Side-chain changes in a minibinder against a putative pre-16S rRNA nuclease

The target is the putative pre-16S rRNA nuclease of an Aerophobetes bacterium.

Target sequence: MTILCLDVGDKRIGVAVSDPSESIAQGIEQISRDKHPDKGIGRIKELIHTYKTGKLVVGQPLGLRGEKGTQAQKVEKFVNYLRSQINIPIILIDETLSTAAAEKILREAKLTLSKRKKVKDKLAAAIILEDYLEWQRSEIRNSAGKLDSP

Starting binder: SERAARRRLRHHLRALAFVLEEMDSGSPEDVEIALRLIERVREVAREYKRRNPRADLSAAEEVLDFIERKVRAGEPLPEVGESALARIERKMAQ

The two are predicted to dock like this:
Amino acid sequence: MTILCLDVGDKRIGVAVSDPSESIAQGIEQISRDKHPDKGIGRIKELIHTYKTGKLVVGQPLGLRGEKGTQAQKVEKFVNYLRSQINIPIILIDETLSTAAAEKILREAKLTLSKRKKVKDKLAAAIILEDYLEWQRSEIRNSAGKLDSP
Amino acid sequence: SERAARRRLRHHLRALAFVLEEMDSGSPEDVEIALRLIERVREVAREYKRRNPRADLSAAEEVLDFIERKVRAGEPLPEVGESALARIERKMAQ
Repeated sequence: MTILCLDVGDKRIGVAVSDPSESIAQGIEQISRDKHPDKGIGRIKELIHTYKTGKLVVGQPLGLRGEKGTQAQKVEKFVNYLRSQINIPIILIDETLSTAAAEKILREAKLTLSKRKKVKDKLAAAIILEDYLEWQRSEIRNSAGKLDSP
Repeated sequence: SERAARRRLRHHLRALAFVLEEMDSGSPEDVEIALRLIERVREVAREYKRRNPRADLSAAEEVLDFIERKVRAGEPLPEVGESALARIERKMAQ
């Protein structure tokens, strides 16, 4: 099963997916929310089916001290509604550093926003998922020496 | 810190893979963007090496050299770019 990652914005959703071994993140799509009556939920359901997704990761733009601003609250409301629409686990993670990293990299390469918005959105989603997969690998490594207690 | 430098390198490698996947190999503008990002990846890799002198970047440099040659020639790279960058990332995660 794969992991699908969403970078939810007001107008667009960046989408990334893992391979089945959960090793590599790949940005796959930008969903234009304004072109969908359901603000992209139908497309997300299609992607979950297509990629045989077992878990959804959603970036939440928290402040540097973990505070929830207006955008983080919007993402949370979207996720709450999405939970009523799908039956796989949804994990919210702090995207603040991952999104900032994506924008910094694109600025260093001198990409213009008008020509490369699709790349920016897909890259941000992939970086969020990549950071999640690295955290998950770190958890596996840290628990590898533990003995199960029957 | 070494962990932050490795994460920065990984993020730049991922950005390069995205640009290579989305680029039009016949577009001079897209070629220039890809070449700039390749050079940024080399710079970030050198910074990682300075902070981790035991790191072996020879495989990364070979892949970047191959990608740069293909990009300059206007040739598509979808299969090699993704696989090679994944190998680099796994090696860096040691």

All structures and binding changes described here are computational predictions, not experimental observations.

(1) With binder arginine 40 changed to histidine and glutamate 89 to valine, the variant is predicted to bind about as well as the starting design, which remains the incumbent. Arg40, on helix 2, forms a salt bridge with target Glu108. His40 keeps the packing and substitutes a hydrogen bond, which may suffice beside this carboxylate. Position 89, on helix 4, has no persistent target contact in either form.

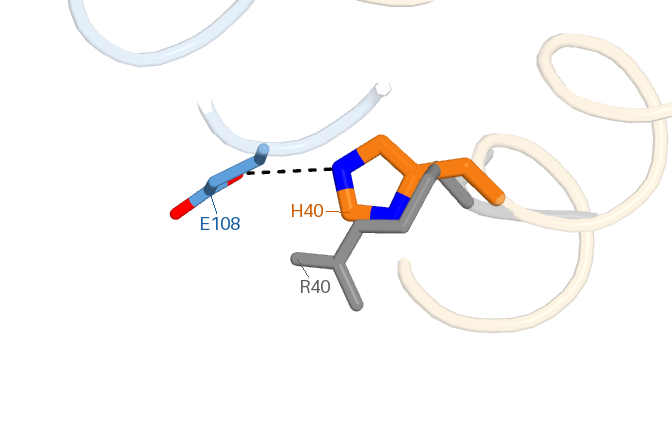
Binder arginine 40 to histidine beside target Glu108, with the old side chain gray, the new one orange and target residues blue. Dashes in these pictures mark polar contacts in a single prediction; only those that persist from model to model count as bonds in the text.

(2) Upon changing binder glutamate 22 to serine and glutamate 29 to alanine, the complex is expected to form about as readily, and the incumbent stays. Salt bridges from Glu22 (helix 1) to target Lys122 and from Glu29 (helix 2) to target Lys115 disappear. The binder shifts, the Ser22 backbone hydrogen-bonds to Lys115, and binder His12 reaches target Ala101. These new contacts may offset the losses.

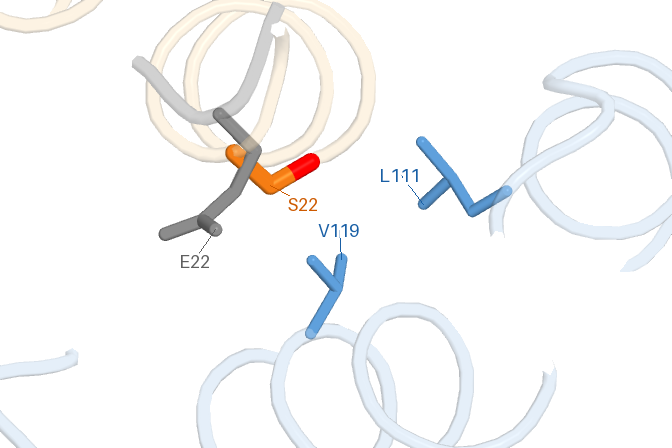
Glutamate 22 to serine near target Leu111 and Val119, with the old binder laid onto the new pose.

(3) Following the changes of binder glutamate 21 to aspartate and arginine 36 to tryptophan, predicted binding is reduced, and both are dropped. In the incumbent, Glu21 only grazes target Gln26 and Gly27, and Arg36 grazes target Ala109 and Lys110. A rigid indole may fit this edge less well than a flexible arginine, but the variant has no reliable pose to confirm it.

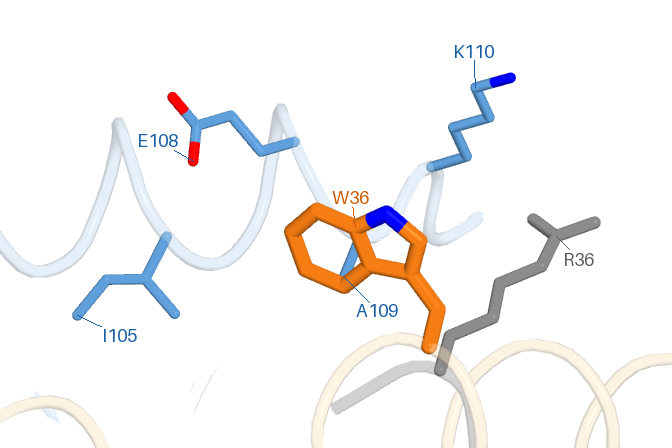
Arginine 36 to tryptophan, with target Ile105, Glu108, Ala109 and Lys110.

(4) With binder glutamate 21 changed to asparagine and glutamate 22 to glutamine, the variant is predicted to bind worse, and the incumbent stands. The amides remove negative charge from helix 1 near target Lys122, the salt-bridge partner of Glu22. Weaker attraction is a possible cause, although variant 2 tolerates losing that bridge and the placement here is too uncertain to show new contacts.

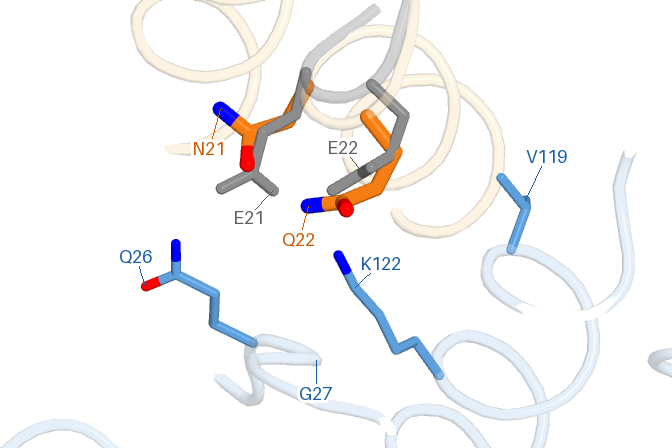
Glutamate 21 to asparagine and glutamate 22 to glutamine, laid onto the incumbent's pose near target Gln26, Gly27, Val119 and Lys122.

(5) Upon changing binder arginine 36 to tyrosine and arginine 40 to alanine, the complex is expected to form less readily, and neither change is kept. No dependable pose emerges. Alanine cannot offer target Glu108 the polar partner that arginine or histidine does, and position 36 again carries a ring near target Ala109 and Lys110. Either could be responsible.

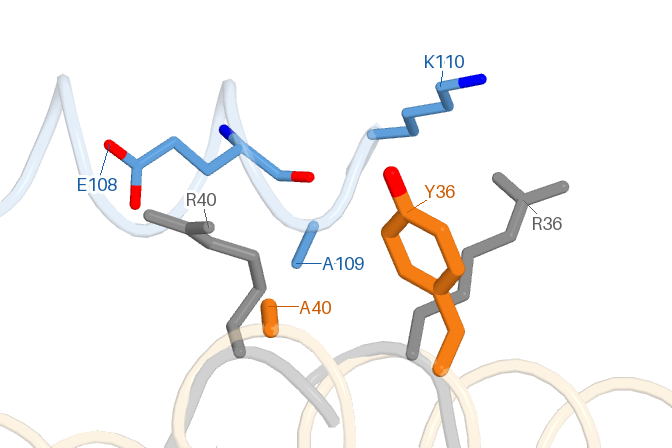
Arginine 36 to tyrosine and arginine 40 to alanine, laid onto the incumbent's pose beside target Glu108, Ala109 and Lys110.

(6) Following the changes of binder phenylalanine 18 to valine and alanine 93 to serine, predicted binding is greatly enhanced, and the variant becomes the incumbent. Phe18, on helix 1, lies against target Gly27, Lys122, Leu123 and Ala126. Val18 instead meets target Val119, and binder Glu21 gains a salt bridge to Lys122. The smaller hydrophobic side chain may let the helix seat better. Position 93 makes no lasting contact before or after, which points toward valine without isolating its effect.

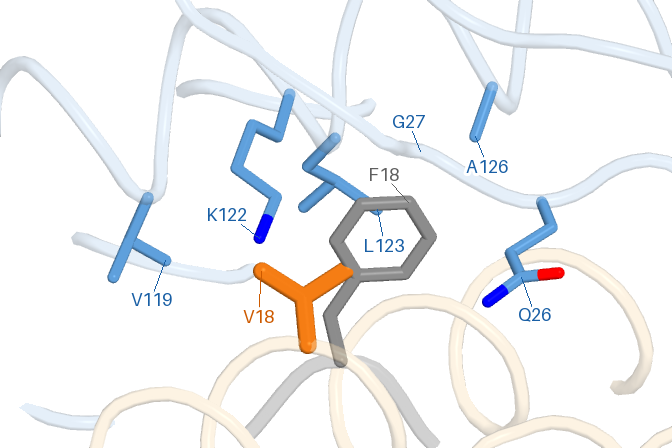
Phenylalanine 18 to valine among target Gln26, Gly27, Val119, Lys122, Leu123 and Ala126.

(7) With binder glutamate 22 changed to tryptophan and glutamate 82 to histidine, the variant is predicted to bind far worse and is set aside. In the incumbent, Glu22 forms salt bridges with target Lys118 and Lys122. Trp22 packs against both lysines but cannot balance their charge. The binder shifts and Val18 leaves target Val119, suggesting that the ring disturbs the fit. On helix 4, His82 loses most of the contact Glu82 has with target Gln26.

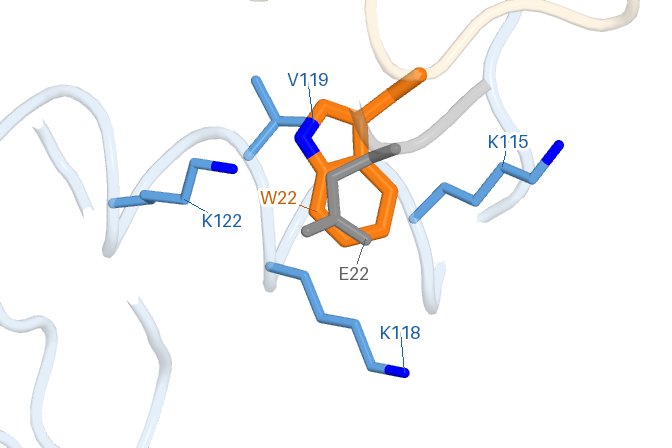
Glutamate 22 to tryptophan, with target Lys115, Lys118, Val119 and Lys122.

(8) Upon changing binder glutamate 82 to alanine and glutamate 89 to leucine, the complex is expected to form more readily, and both changes carry forward. Glu89 sits close to the like-charged target Glu130, whereas Leu89 lightly brushes Glu130 and target Ile24. Relief of repulsion is a plausible reason, and valine may show no benefit in variant 1 because the starting design lacks this close approach. Ala82 gives up target Gln26, while binder His12 regains a hydrogen bond to target Glu108.

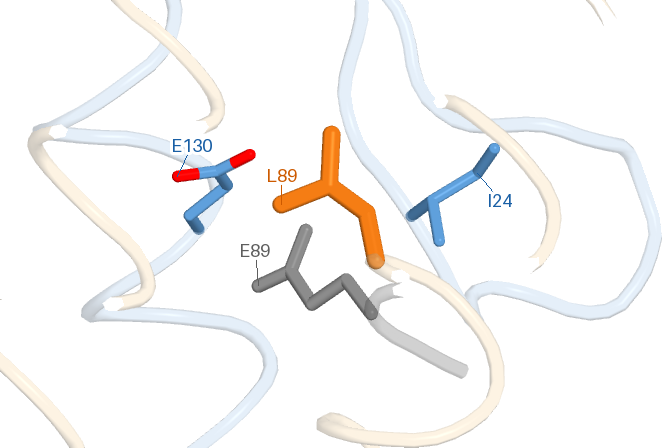
Glutamate 89 to leucine near target Ile24 and Glu130.

(9) Following the changes of binder glutamate 22 and glutamate 29 to alanine, predicted binding is sharply reduced, and the incumbent stays. Ala22 loses the salt bridges to target Lys118 and Lys122 and scarcely reaches target Val119. Glu29 has only a faint contact with target Thr112 to lose, so position 22 is the likelier cause. The serine tolerated in variant 2 is polar and sits in an earlier design, and either difference may matter.

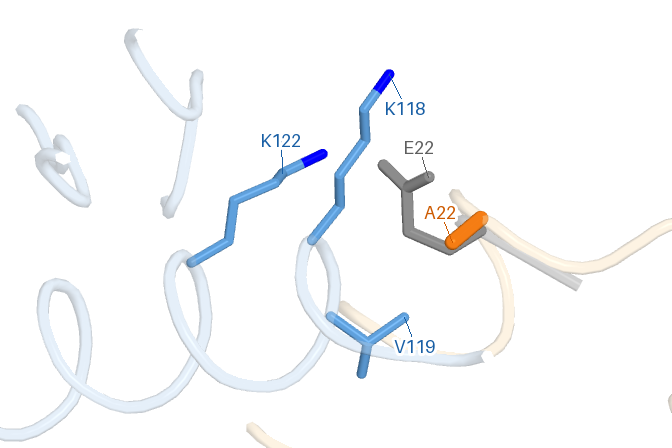
Glutamate 22 to alanine, with target Lys118, Val119 and Lys122.

(10) With binder arginine 14 changed to isoleucine and asparagine 52 to aspartate, the variant is predicted to bind better and becomes the incumbent. Arg14, on helix 1, hydrogen-bonds to the target Ala25 backbone, lies against target Leu123 and Ala126, and forms a salt bridge with target Glu130. Ile14 keeps only packing against Glu130, and loop position 52 stays clear of the target. The contacts do not explain the gain, though isoleucine may avoid the cost of stripping water from a charge.

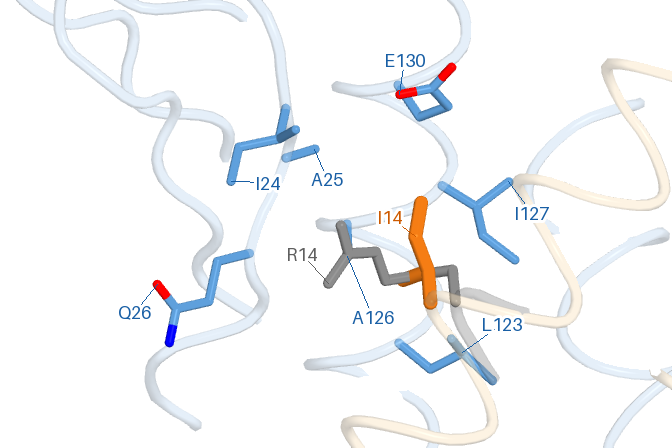
Arginine 14 to isoleucine, with target residues including Ala25, Leu123, Ala126 and Glu130.

(11) Upon changing binder glutamate 21 to aspartate and leucine 37 to isoleucine, the complex is expected to form about as readily, so the incumbent is retained. Asp21 preserves the salt bridge to target Lys122, and Ile37, on helix 2, rests more fully on target Ala109. Both changes conserve the side-chain chemistry. Tolerance of Asp21 here makes Trp36 the stronger suspect in variant 3.

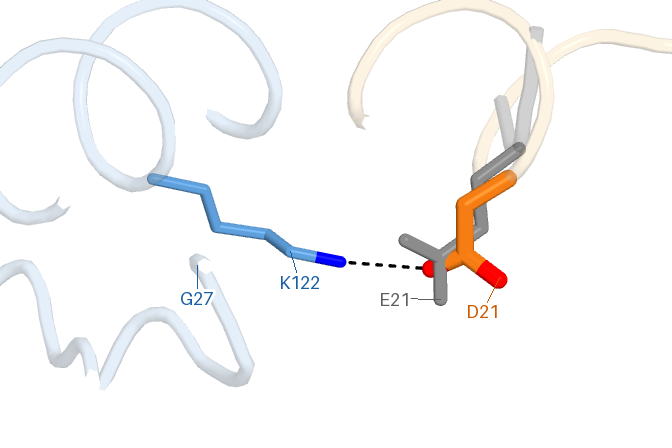
Glutamate 21 to aspartate beside target Gly27 and Lys122.

(12) Following the changes of binder arginine 10 to lysine and glutamate 21 to leucine, predicted binding is greatly reduced, and both are discarded. Lys10, on helix 1, keeps the salt bridge to target Glu130 and adds another to target Glu134. Leu21, however, cannot pair with target Lys122. The binder shifts, separating its Asp30 from target Lys115 and its Ile33 from target Leu111. Loss of the acid at position 21 seems the more likely cause, consistent with variants 4 and 11.

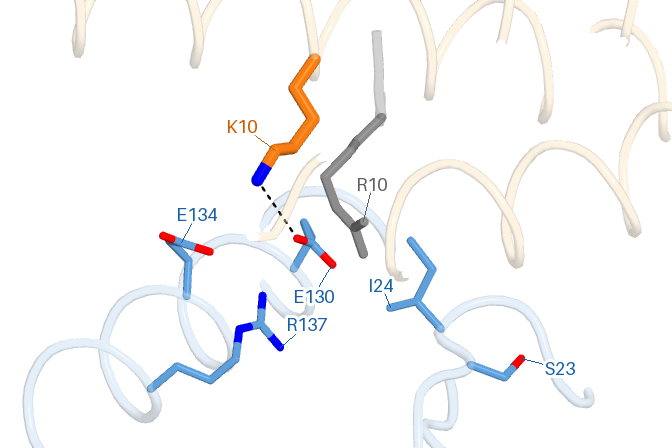
Arginine 10 to lysine, with target Ser23, Ile24, Glu130, Glu134 and Arg137.

(13) With binder isoleucine 33 changed to serine and alanine 86 to arginine, the variant is predicted to bind better and replaces the incumbent. Ser33, on helix 2, retains isoleucine's packing on target Leu111 and adds hydrogen bonds to the backbone of target Ala109 and Lys110. A small hydroxyl suits such exposed backbone at a helix end. On helix 4, Arg86 lies along target Ile24 and Gln26, where alanine only grazes Ile24. Either change may contribute.

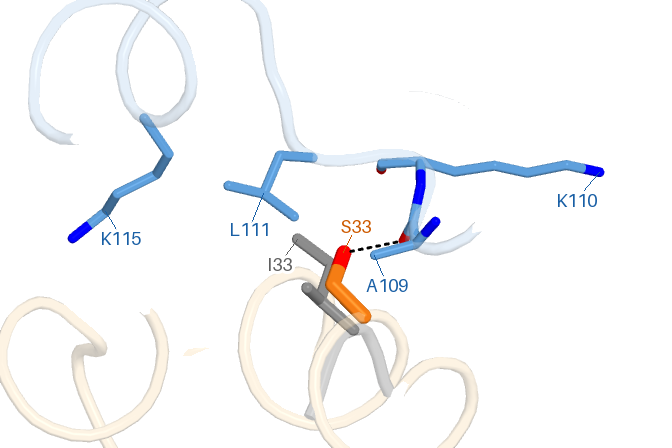
Isoleucine 33 to serine, with target Ala109, Lys110, Leu111 and Lys115.

(14) Upon changing binder glutamate 22 to asparagine and serine 33 to methionine, the complex is expected to form about as readily, and the incumbent stays. Asn22 replaces the salt bridge to target Lys122 with a hydrogen bond, so a charge appears dispensable here in this design. Met33 trades serine's hydrogen bonds for packing on target Ala109 and keeps target Leu111, perhaps an even exchange.

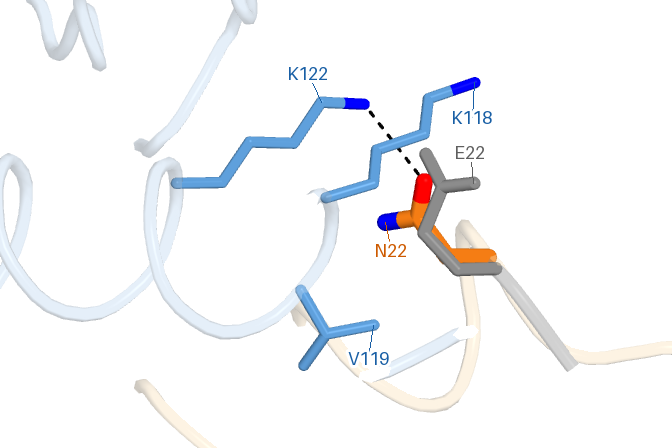
Glutamate 22 to asparagine, with target Lys118, Val119 and Lys122.

(15) Following the changes of binder arginine 6 and histidine 11 to lysine, both on helix 1, predicted binding is essentially unaltered, and neither is adopted. Lys6 lacks arginine's salt bridge to target Glu134. Lys11 still packs on target Ile127 and turns histidine's hydrogen bond with target Asp131 into a salt bridge, while binder Arg7 loses its own bridge to Asp131. This acidic patch seems to accept different arrangements of basic partners.

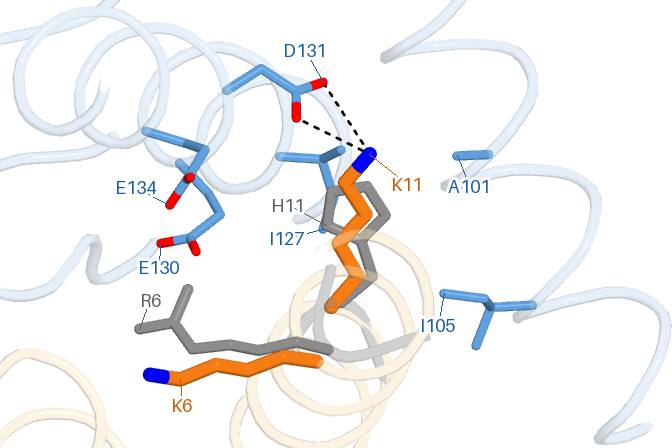
Arginine 6 and histidine 11 to lysine, with target residues including Ile127, Glu130, Asp131 and Glu134.

(16) With binder serine 33 changed to threonine and arginine 86 to glutamate, the variant is predicted to bind worse and is not kept. Thr33 still touches target Leu111 but loses the backbone hydrogen bonds without gaining methionine's packing on target Ala109. Its branching may misorient the hydroxyl. Glu86 retains target Ile24, loses target Gln26 and returns negative charge to helix 4. The effects cannot be separated.

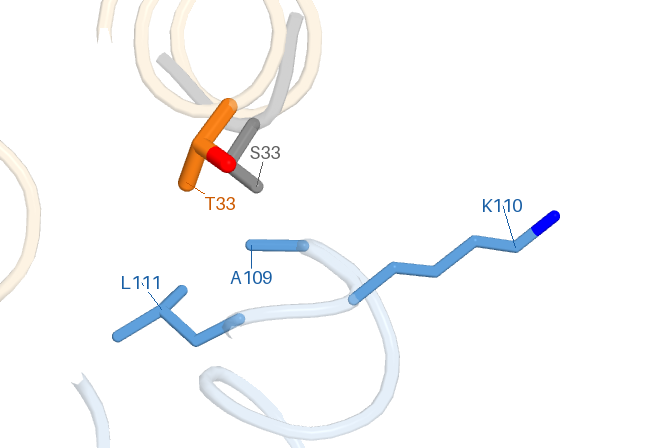
Serine 33 to threonine beside target Ala109, Lys110 and Leu111.

(17) Upon changing binder histidine 12 to glutamine and isoleucine 14 to lysine, the complex is expected to form less readily, and the incumbent stands. Gln12, on helix 1, keeps contact with target Ile105 but loses the hydrogen bond to target Glu108. Lys14 restores arginine's links to the target Ala25 backbone and the Glu130 carboxylate. Together with variant 10, this suggests that a positive charge at position 14 costs more than its contacts return, although Gln12 may also be responsible.

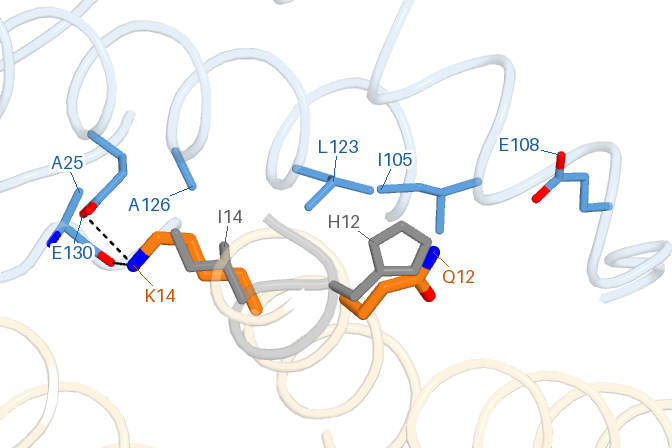
Histidine 12 to glutamine and isoleucine 14 to lysine, with target residues including Ala25, Ile105, Glu108 and Glu130.

(18) Following the changes of binder aspartate 30 to glutamate and serine 33 to arginine, predicted binding is about the same, and the incumbent remains. The longer acid, on helix 2, moves its salt bridge from target Lys115 to target Arg116. Arg33 keeps the packing on target Leu111 and the hydrogen bond to the target Lys110 backbone, but loses that to Ala109. This loop apparently has room for long, flexible side chains.

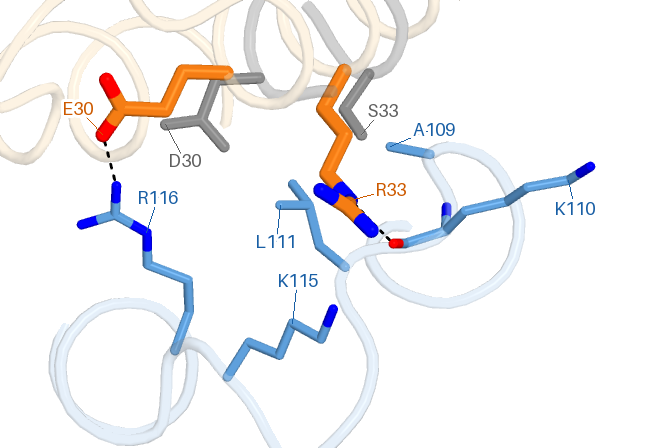
Aspartate 30 to glutamate and serine 33 to arginine, with target Ala109, Lys110, Leu111, Lys115 and Arg116.

The best design overall is variant 13, which has a confidently modelled interface and is predicted to bind far better than the starting design. It carries Ile14, Val18, Ser33, Asp52, Ala82, Arg86, Leu89 and Ser93.

Final binder: SERAARRRLRHHLIALAVVLEEMDSGSPEDVESALRLIERVREVAREYKRRDPRADLSAAEEVLDFIERKVRAGEPLPEVGASALRRILRKMSQ

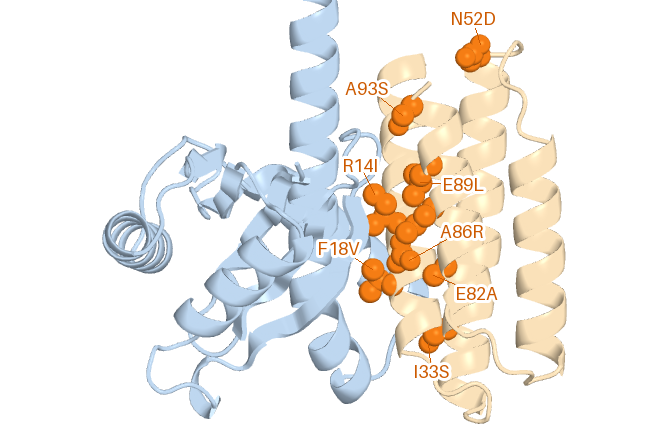
The final complex, with the target pale blue, the binder pale orange and side chains that differ from the start as orange spheres.

The predictions favor compact hydrophobic side chains along the middle of binder helix 1: Ile14 against target Glu130, Ala15 against target Ile105 and Leu123, Val18 against target Val119, Lys122 and Leu123, and Val19 against target Leu111. Before this stretch, basic or hydrogen-bonding residues at binder positions 6, 7, 10, 11 and 12 face target Glu108, Glu130, Asp131 and Glu134. After it, the target's lysines favor an acid at position 21 and glutamate or a small polar residue at 22.

On helix 2, the predictions support an acid at 30 for target Lys115 or Arg116, and arginine or histidine at 40 for target Glu108. Position 33 suits serine, methionine or arginine, each of which touches target Leu111 and engages Ala109 or Lys110. On helix 4, Arg86 and Arg90 cover target Ile24, Arg90 pairs with target Asp19, Ser93 hydrogen-bonds to the target Ser23 backbone, and position 89 is preferably uncharged.

Since the changes come in pairs, the cautions are inferences. The predictions disfavor aromatic rings at binder positions 18, 22 and 36, a positive charge at 14, loss of the acid at 21, alanine or glutamine at 22, alanine at 40, and possibly glutamine at 12, threonine at 33 and glutamate at 86.